Engineer: The target is a Lar family restriction alleviation protein from Clostridium: MIWIECIKSIASTGKAGKCPYCGNINTDYAHVKVDNENGYLDVWCNECKKMGHISRVRINKEIKNVINLDEVHKVIPKYEITY

The starting binder is a nanobody, numbered sequentially along its chain: QVQLVESGGGLVQAGDSLRLSCAASGRIPSNYLMAWFRQAPGKEREFVAAITWGGGSTYYADSVRGRFTISKDNAKNTVNLRMNSLKSEDTAIYYCAAARDIGVPDSSLELFIDYWGQGTQVTVSS

How does it sit?

Analyst: Mostly through CDR3. Its Arg100, Ile102, Leu111 and Phe112 lie against a target helix carrying Ile4, Ile7, Lys8 and Ala11. Binder Gly103 and Asp106 hold target Arg58 by a backbone hydrogen bond and a salt bridge, while CDR2 reaches target Arg58, Asn60 and Glu62. All structures and binding outcomes here are computed, with no experiment behind them.

Engineer: Does I102Y/F112Q do anything to binding?

Analyst: Yes, it greatly weakens predicted binding. Ile102 originally rests on target Ala11, and Phe112 on target Ile7, Lys8 and Ile54. The variant cannot be placed reliably. Polar glutamine may suit that greasy patch poorly, though tyrosine's bulk could also matter.

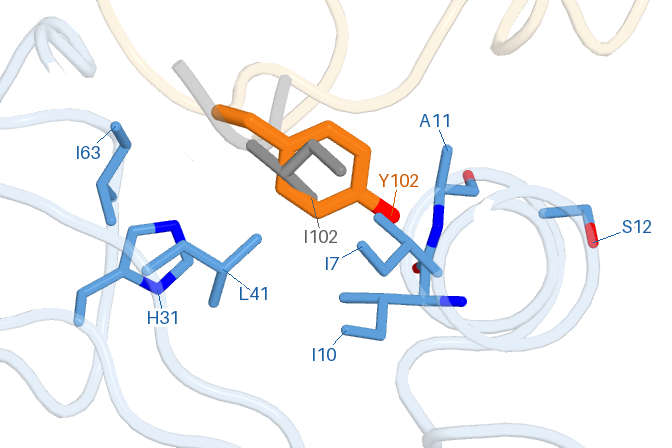
I102Y near target Ala11 and His31, with the old side chain gray, the new one orange and target residues blue. Each close-up shows one of several predicted models, with close polar atoms joined by dashes; the text follows the consensus of the predictions, so the two can differ.

Engineer: What is the expected outcome of Y59E/G103D?

Analyst: Binding is predicted to be much weaker, with no dependable pose. Tyr59 in CDR2 normally touches target Arg58 and hydrogen-bonds to target Asn60. Gly103 pairs with the backbone of target Arg58, an approach that may leave no room for a side chain.

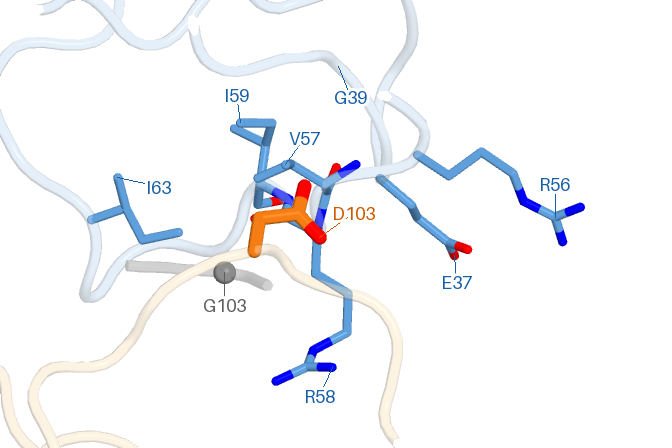
G103D overlaid on the earlier pose, near target Val57 and Arg58.

Engineer: Is P105L/F112L worse than the working design?

Analyst: Yes, it is predicted to be worse, and its placement is uncertain. Pro105 only grazes the target but may stiffen CDR3. Leucine at 112 stays hydrophobic, yet lacks the broad ring that spans target Ile7, Lys8 and Ile54.

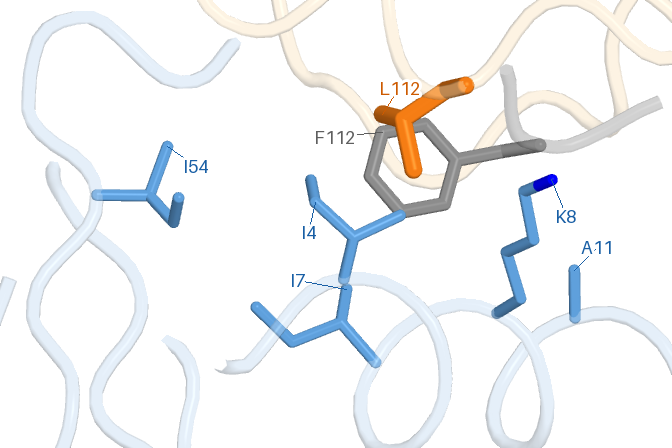
F112L beside target Ile7, Lys8 and Ile54.

Engineer: Does G54P/R100V/F112G change binding?

Analyst: Yes, modelled binding falls sharply, and no clear pose emerges. Proline constrains CDR2 near target Glu62, valine shortens the side chain against target Ala11, and glycine removes the Phe112 ring entirely. Any of these could contribute.

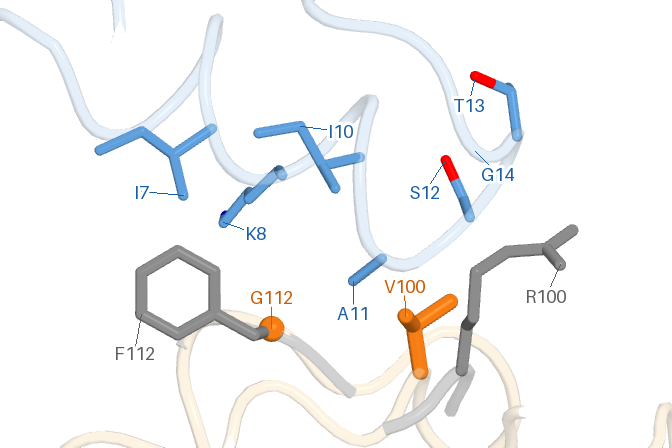
R100V and F112G overlaid on the earlier pose, near target Ile7, Lys8 and Ala11.

Engineer: What should we expect from Y59L/R100Y?

Analyst: Binding is expected to improve, so this becomes the working design. Tyr100 covers target Ala11 and Ser12, where arginine reached only Ala11; a flat ring plausibly suits such small residues. Binder Asp114 gains a salt bridge to target Lys8. The gain comes even though Leu59 makes no lasting contact and binder Asp101, Ile102 and Asp106 lose polar links to target Asn60, His31 and Arg58, respectively.

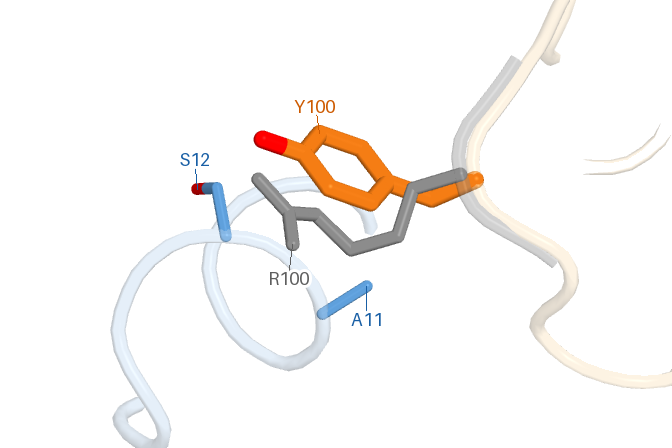
R100Y beside target Ala11 and Ser12, with the old binder overlaid on the new pose.

Engineer: Is I102L/D106G/L111E worse than that?

Analyst: No, it is predicted to be better, and all three mutations carry forward. Leu102 extends from target Ala11 to Ile7 and Lys8, perhaps because it branches farther from the backbone than isoleucine. Glu111 keeps the contact with target Ile4 and adds a hydrogen bond to the backbone of target Met1. Position 106 has no stable contact before or after.

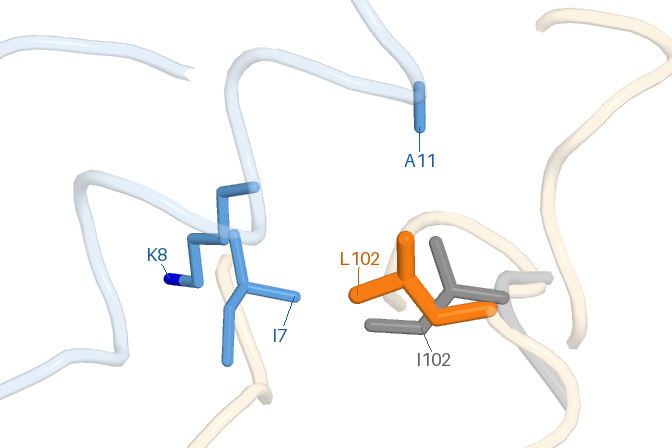
I102L beside target Ile7, Lys8 and Ala11.

Engineer: Does N31R/Y100T/S107G affect binding?

Analyst: Yes, predicted binding is far weaker, without a trustworthy pose. In the working design, Asn31 of CDR1 hydrogen-bonds to the backbone of target Ala11, Tyr100 covers target Ala11 and Ser12, and Ser107 brushes target Arg56. Threonine may be too small to replace the ring.

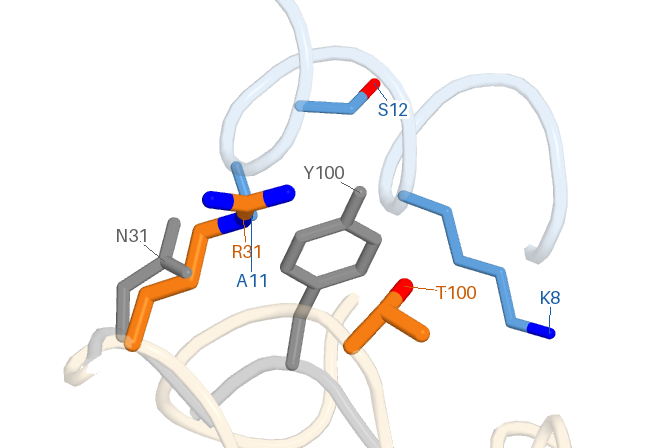
Y100T and N31R overlaid on the earlier pose, near target Ala11 and Ser12.

Engineer: What is the outlook for T52A/D101A?

Analyst: Predicted binding is much diminished, with the placement unresolved. Asp101 forms a salt bridge with target Arg58 in the working design, and alanine cannot. Thr52 only skims that arginine, so the missing charge is the likelier cause.

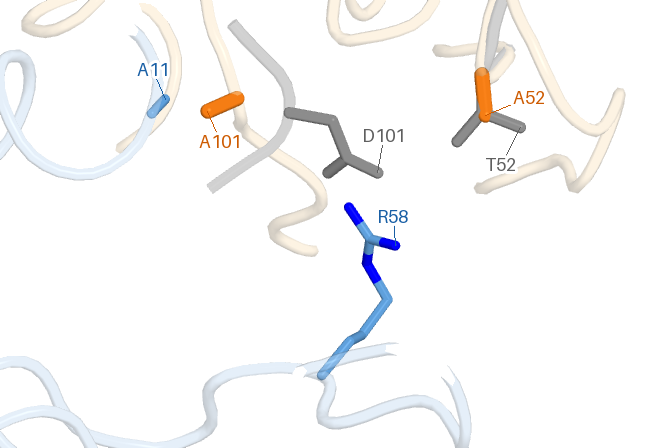
D101A and T52A overlaid on the earlier pose, near target Ala11 and Arg58.

Engineer: Does Y100W/V104I fall behind the working design?

Analyst: Yes, it is computed to be worse. Tryptophan still covers target Ala11 and Ser12, and isoleucine meets target Ile54 as valine does, so the extra bulk reaches nothing new. Binder Phe112 loses a backbone hydrogen bond to target Lys8, but the contacts give no firm explanation.

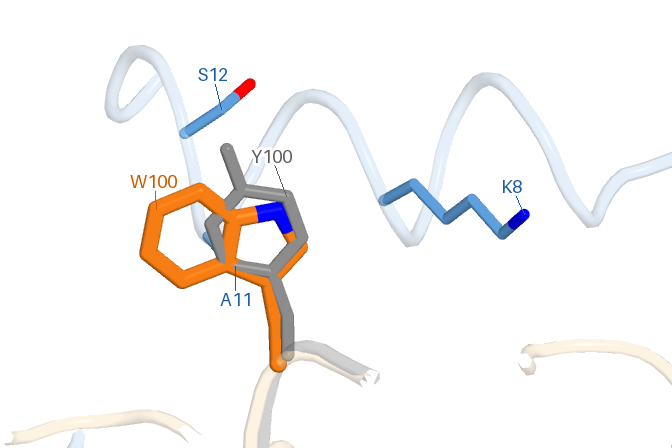
Y100W beside target Lys8, Ala11 and Ser12.

Engineer: Does V104I/S107D make a difference?

Analyst: Yes, it strengthens predicted binding and becomes the working design. Asp107 turns a glancing contact with target Arg56 into a salt bridge. Ile104 stays on target Ile54, and binder Leu102 gains target Ile10. The same Phe112 hydrogen bond disappears, so that loss is tolerable. Since both variants share V104I, the comparison suggests that Asp107 helps, Trp100 hurts, or both.

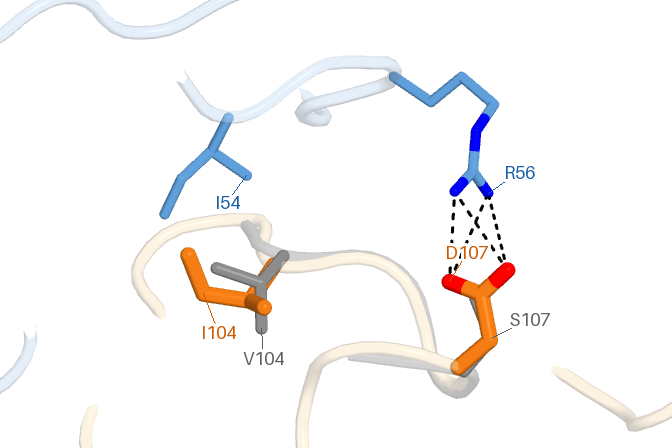
V104I and S107D beside target Ile54 and Arg56.

Engineer: What is expected of Y100E/E111I?

Analyst: Modelled binding is far weaker. Glu100 touches target Ala11 but gives up Ser12, replacing a broad ring with a charge that finds no partner. Ile111 keeps target Ile4, but its side chain cannot hydrogen-bond to target Met1.

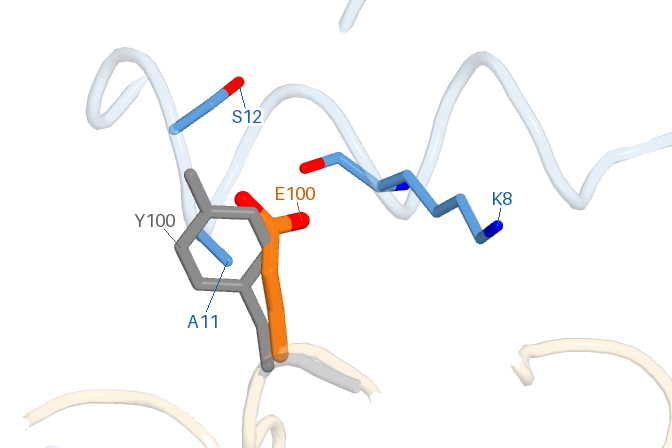
Y100E near target Lys8, Ala11 and Ser12.

Engineer: Is D101E/G103V/F112L worse than the working design?

Analyst: Yes, far worse in the prediction, with no reliable pose. Glutamate keeps the charge facing target Arg58 but lengthens its reach, valine may crowd the backbone pairing there, and leucine replaces a ring touching target Ile4, Ile7, Lys8 and Ile54. Their effects cannot be separated.

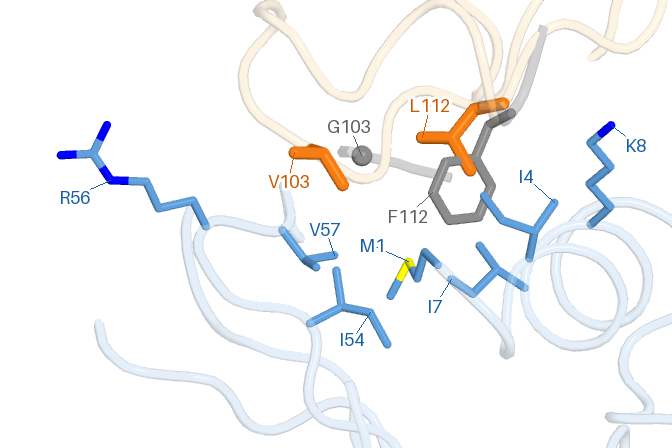
F112L and G103V near target Ile4, Ile7, Ile54 and Val57.

Engineer: Does E111Q/F112V alter binding?

Analyst: Yes, it greatly weakens modelled binding. Gln111 keeps the bond to target Met1 but leaves target Ile4. Val112 retains only Ile4 among the ring's side-chain contacts. Binder Leu102 also loses target Ile10 and Ala11, and binder Ile104 loses target Ile54, suggesting that the ring supports neighbouring contacts. New hydrogen bonds from binder Val112 and Asn31 to target Lys8 and Ala11 do not compensate.

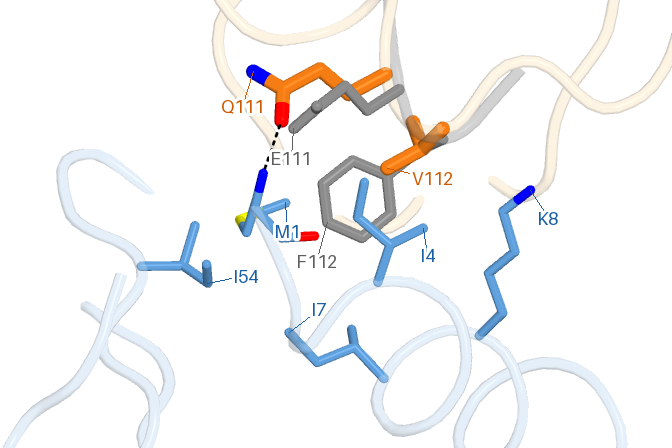
F112V and E111Q near target Met1, Ile4, Ile7 and Ile54.

Engineer: What is the likely result of D101M/G106D?

Analyst: Binding is expected to be much weaker, and the pose is undetermined. Methionine cannot form a salt bridge with target Arg58. Restoring aspartate at 106, where glycine has no stable contact, apparently offers no substitute.

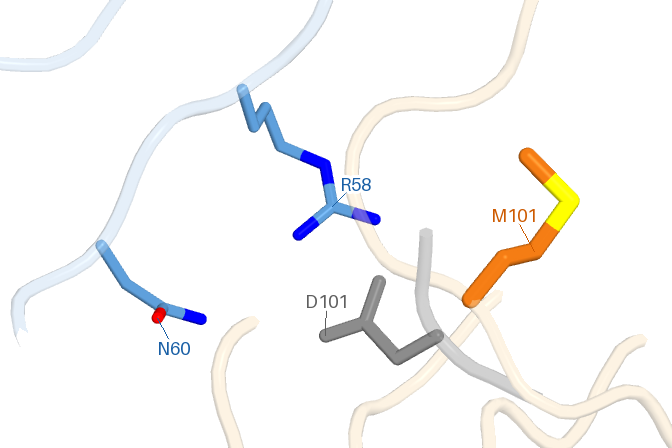
D101M overlaid on the earlier pose, near target Arg58 and Asn60.

Engineer: Is D101F/L102I/I113S worse than the working design?

Analyst: Yes, it is predicted to be far worse and cannot be positioned with confidence. Phenylalanine removes the charge facing target Arg58, and isoleucine reshapes the side chain spanning target Ile7, Ile10 and Ala11. Ile113 has only a marginal contact with target Lys8.

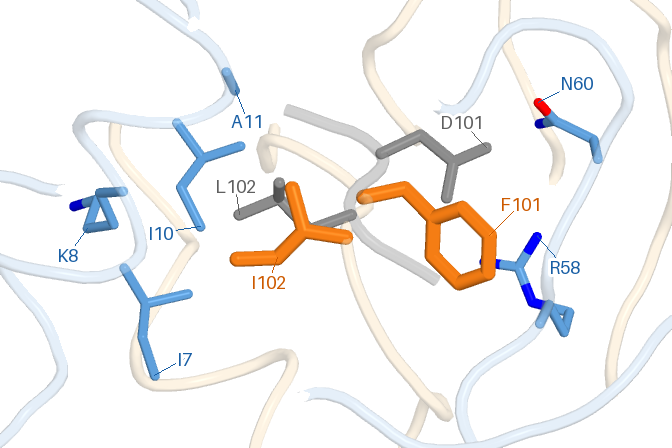
L102I and D101F overlaid on the earlier pose, near target Ile7, Ala11 and Arg58.

Engineer: Does L33F/D114K do anything to binding?

Analyst: Yes, computed binding drops steeply. Lys114 loses the salt bridge to target Lys8 and would be expected to repel it. Phe33 in CDR1 holds no contact, where leucine grazed target Arg58. Elsewhere, binder Asp101 trades target Arg58 for Asn60, Leu102 leaves target Ile7, and Glu111 leaves target Met1. New backbone hydrogen bonds to target His31 and Lys8 do not offset this.

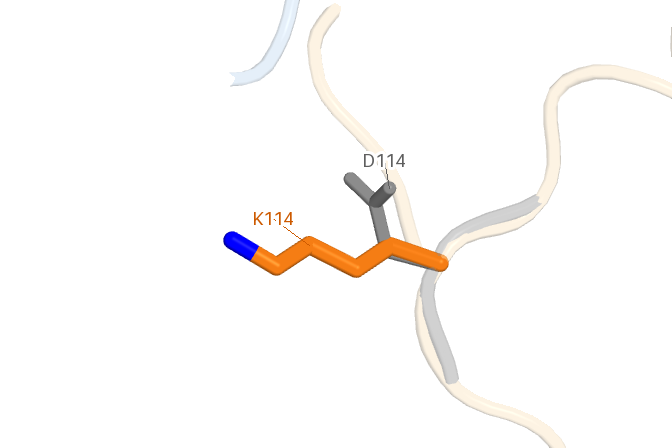
D114K, with the old binder overlaid on the new pose.

Engineer: What would you expect from N31V/D101S?

Analyst: A large drop in predicted binding, with no settled pose. Asn31 by now hardly reaches target Ala11, so suspicion falls on Ser101, which is polar but has no charge to pair with target Arg58.

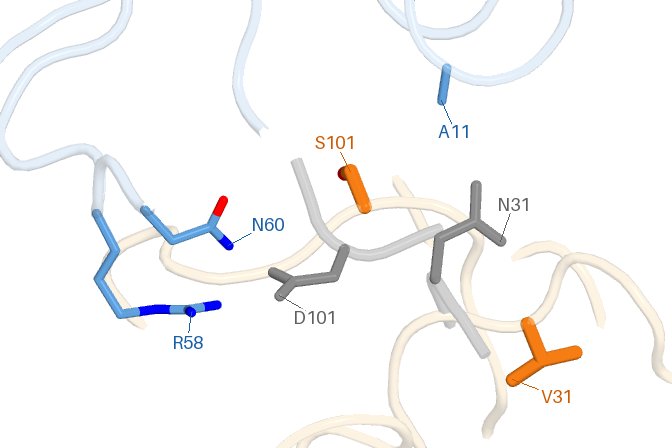
D101S and N31V overlaid on the earlier pose, near target Ala11 and Arg58.

Engineer: Is D101E/L102P worse than the working design?

Analyst: Yes, the prediction is far worse, and the placement is doubtful. Proline restricts the backbone and removes leucine's reach across target Ile7, Ile10 and Ala11. That confounds the question of whether glutamate alone could serve target Arg58.

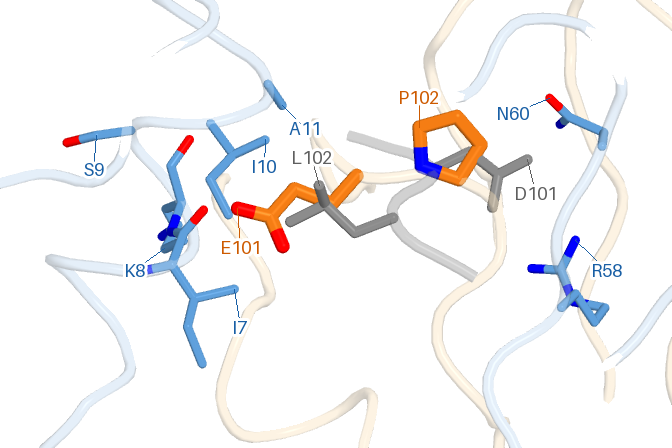
L102P and D101E overlaid on the earlier pose, near target Ile10, Ala11 and Arg58.

Engineer: Does D101S/G103A change binding?

Analyst: Yes, it greatly weakens predicted binding and leaves no convincing pose. Both positions engage target Arg58: serine gives up the salt bridge, and even alanine's methyl group might disturb the backbone pairing.

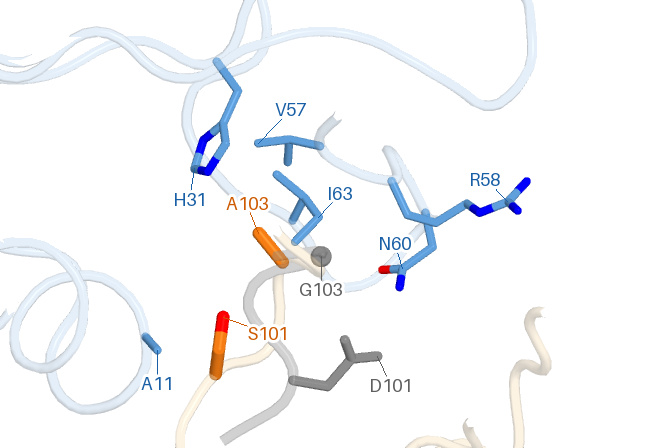
G103A and D101S near target Val57, Arg58 and Asn60.

Engineer: Which design is best overall?

Analyst: The one carrying Y59L/R100Y/I102L/V104I/D106G/S107D/L111E. Its predicted binding is far better than the starting design's, with a confidently modelled interface: QVQLVESGGGLVQAGDSLRLSCAASGRIPSNYLMAWFRQAPGKEREFVAAITWGGGSTLYADSVRGRFTISKDNAKNTVNLRMNSLKSEDTAIYYCAAAYDLGIPGDSLEEFIDYWGQGTQVTVSS

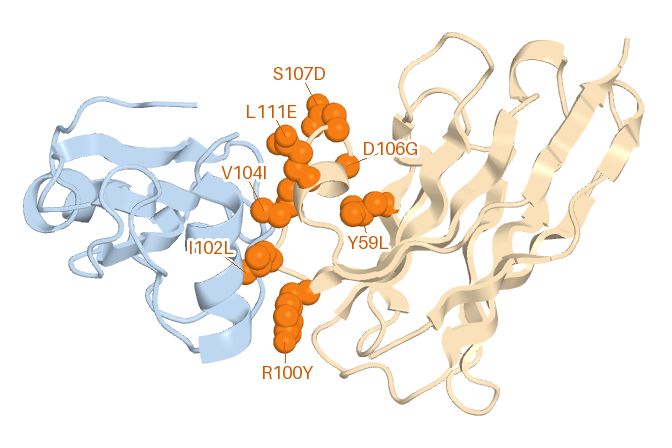
The final complex, with the target pale blue, the binder pale orange and side chains that differ from the start as orange spheres.

Engineer: So what does this target want from a binder?

Analyst: The predictions favor a CDR3 with a hydrophobic centre and acidic edges. In the centre, Phe112 spans target Ile4, Ile7, Lys8 and Ile54, and Leu102 covers target Ile7, Ile10 and Ala11. Tyr100 lies over target Ala11 and Ser12, with Ile104 on target Ile54 and Pro105 on target Arg56. At the edges, binder Asp101, Asp107 and Asp114 pair with target Arg58, Arg56 and Lys8, respectively. Binder Glu111 hydrogen-bonds to the backbone of target Met1, and Gly103 to that of target Arg58.

They disfavor shrinking Phe112, replacing Asp101 or Tyr100, adding a side chain at 103, and putting a positive charge at 114. Every variant combines mutations, so these preferences are inferences, best supported where the pattern repeats, as at binder positions 101, 103 and 112.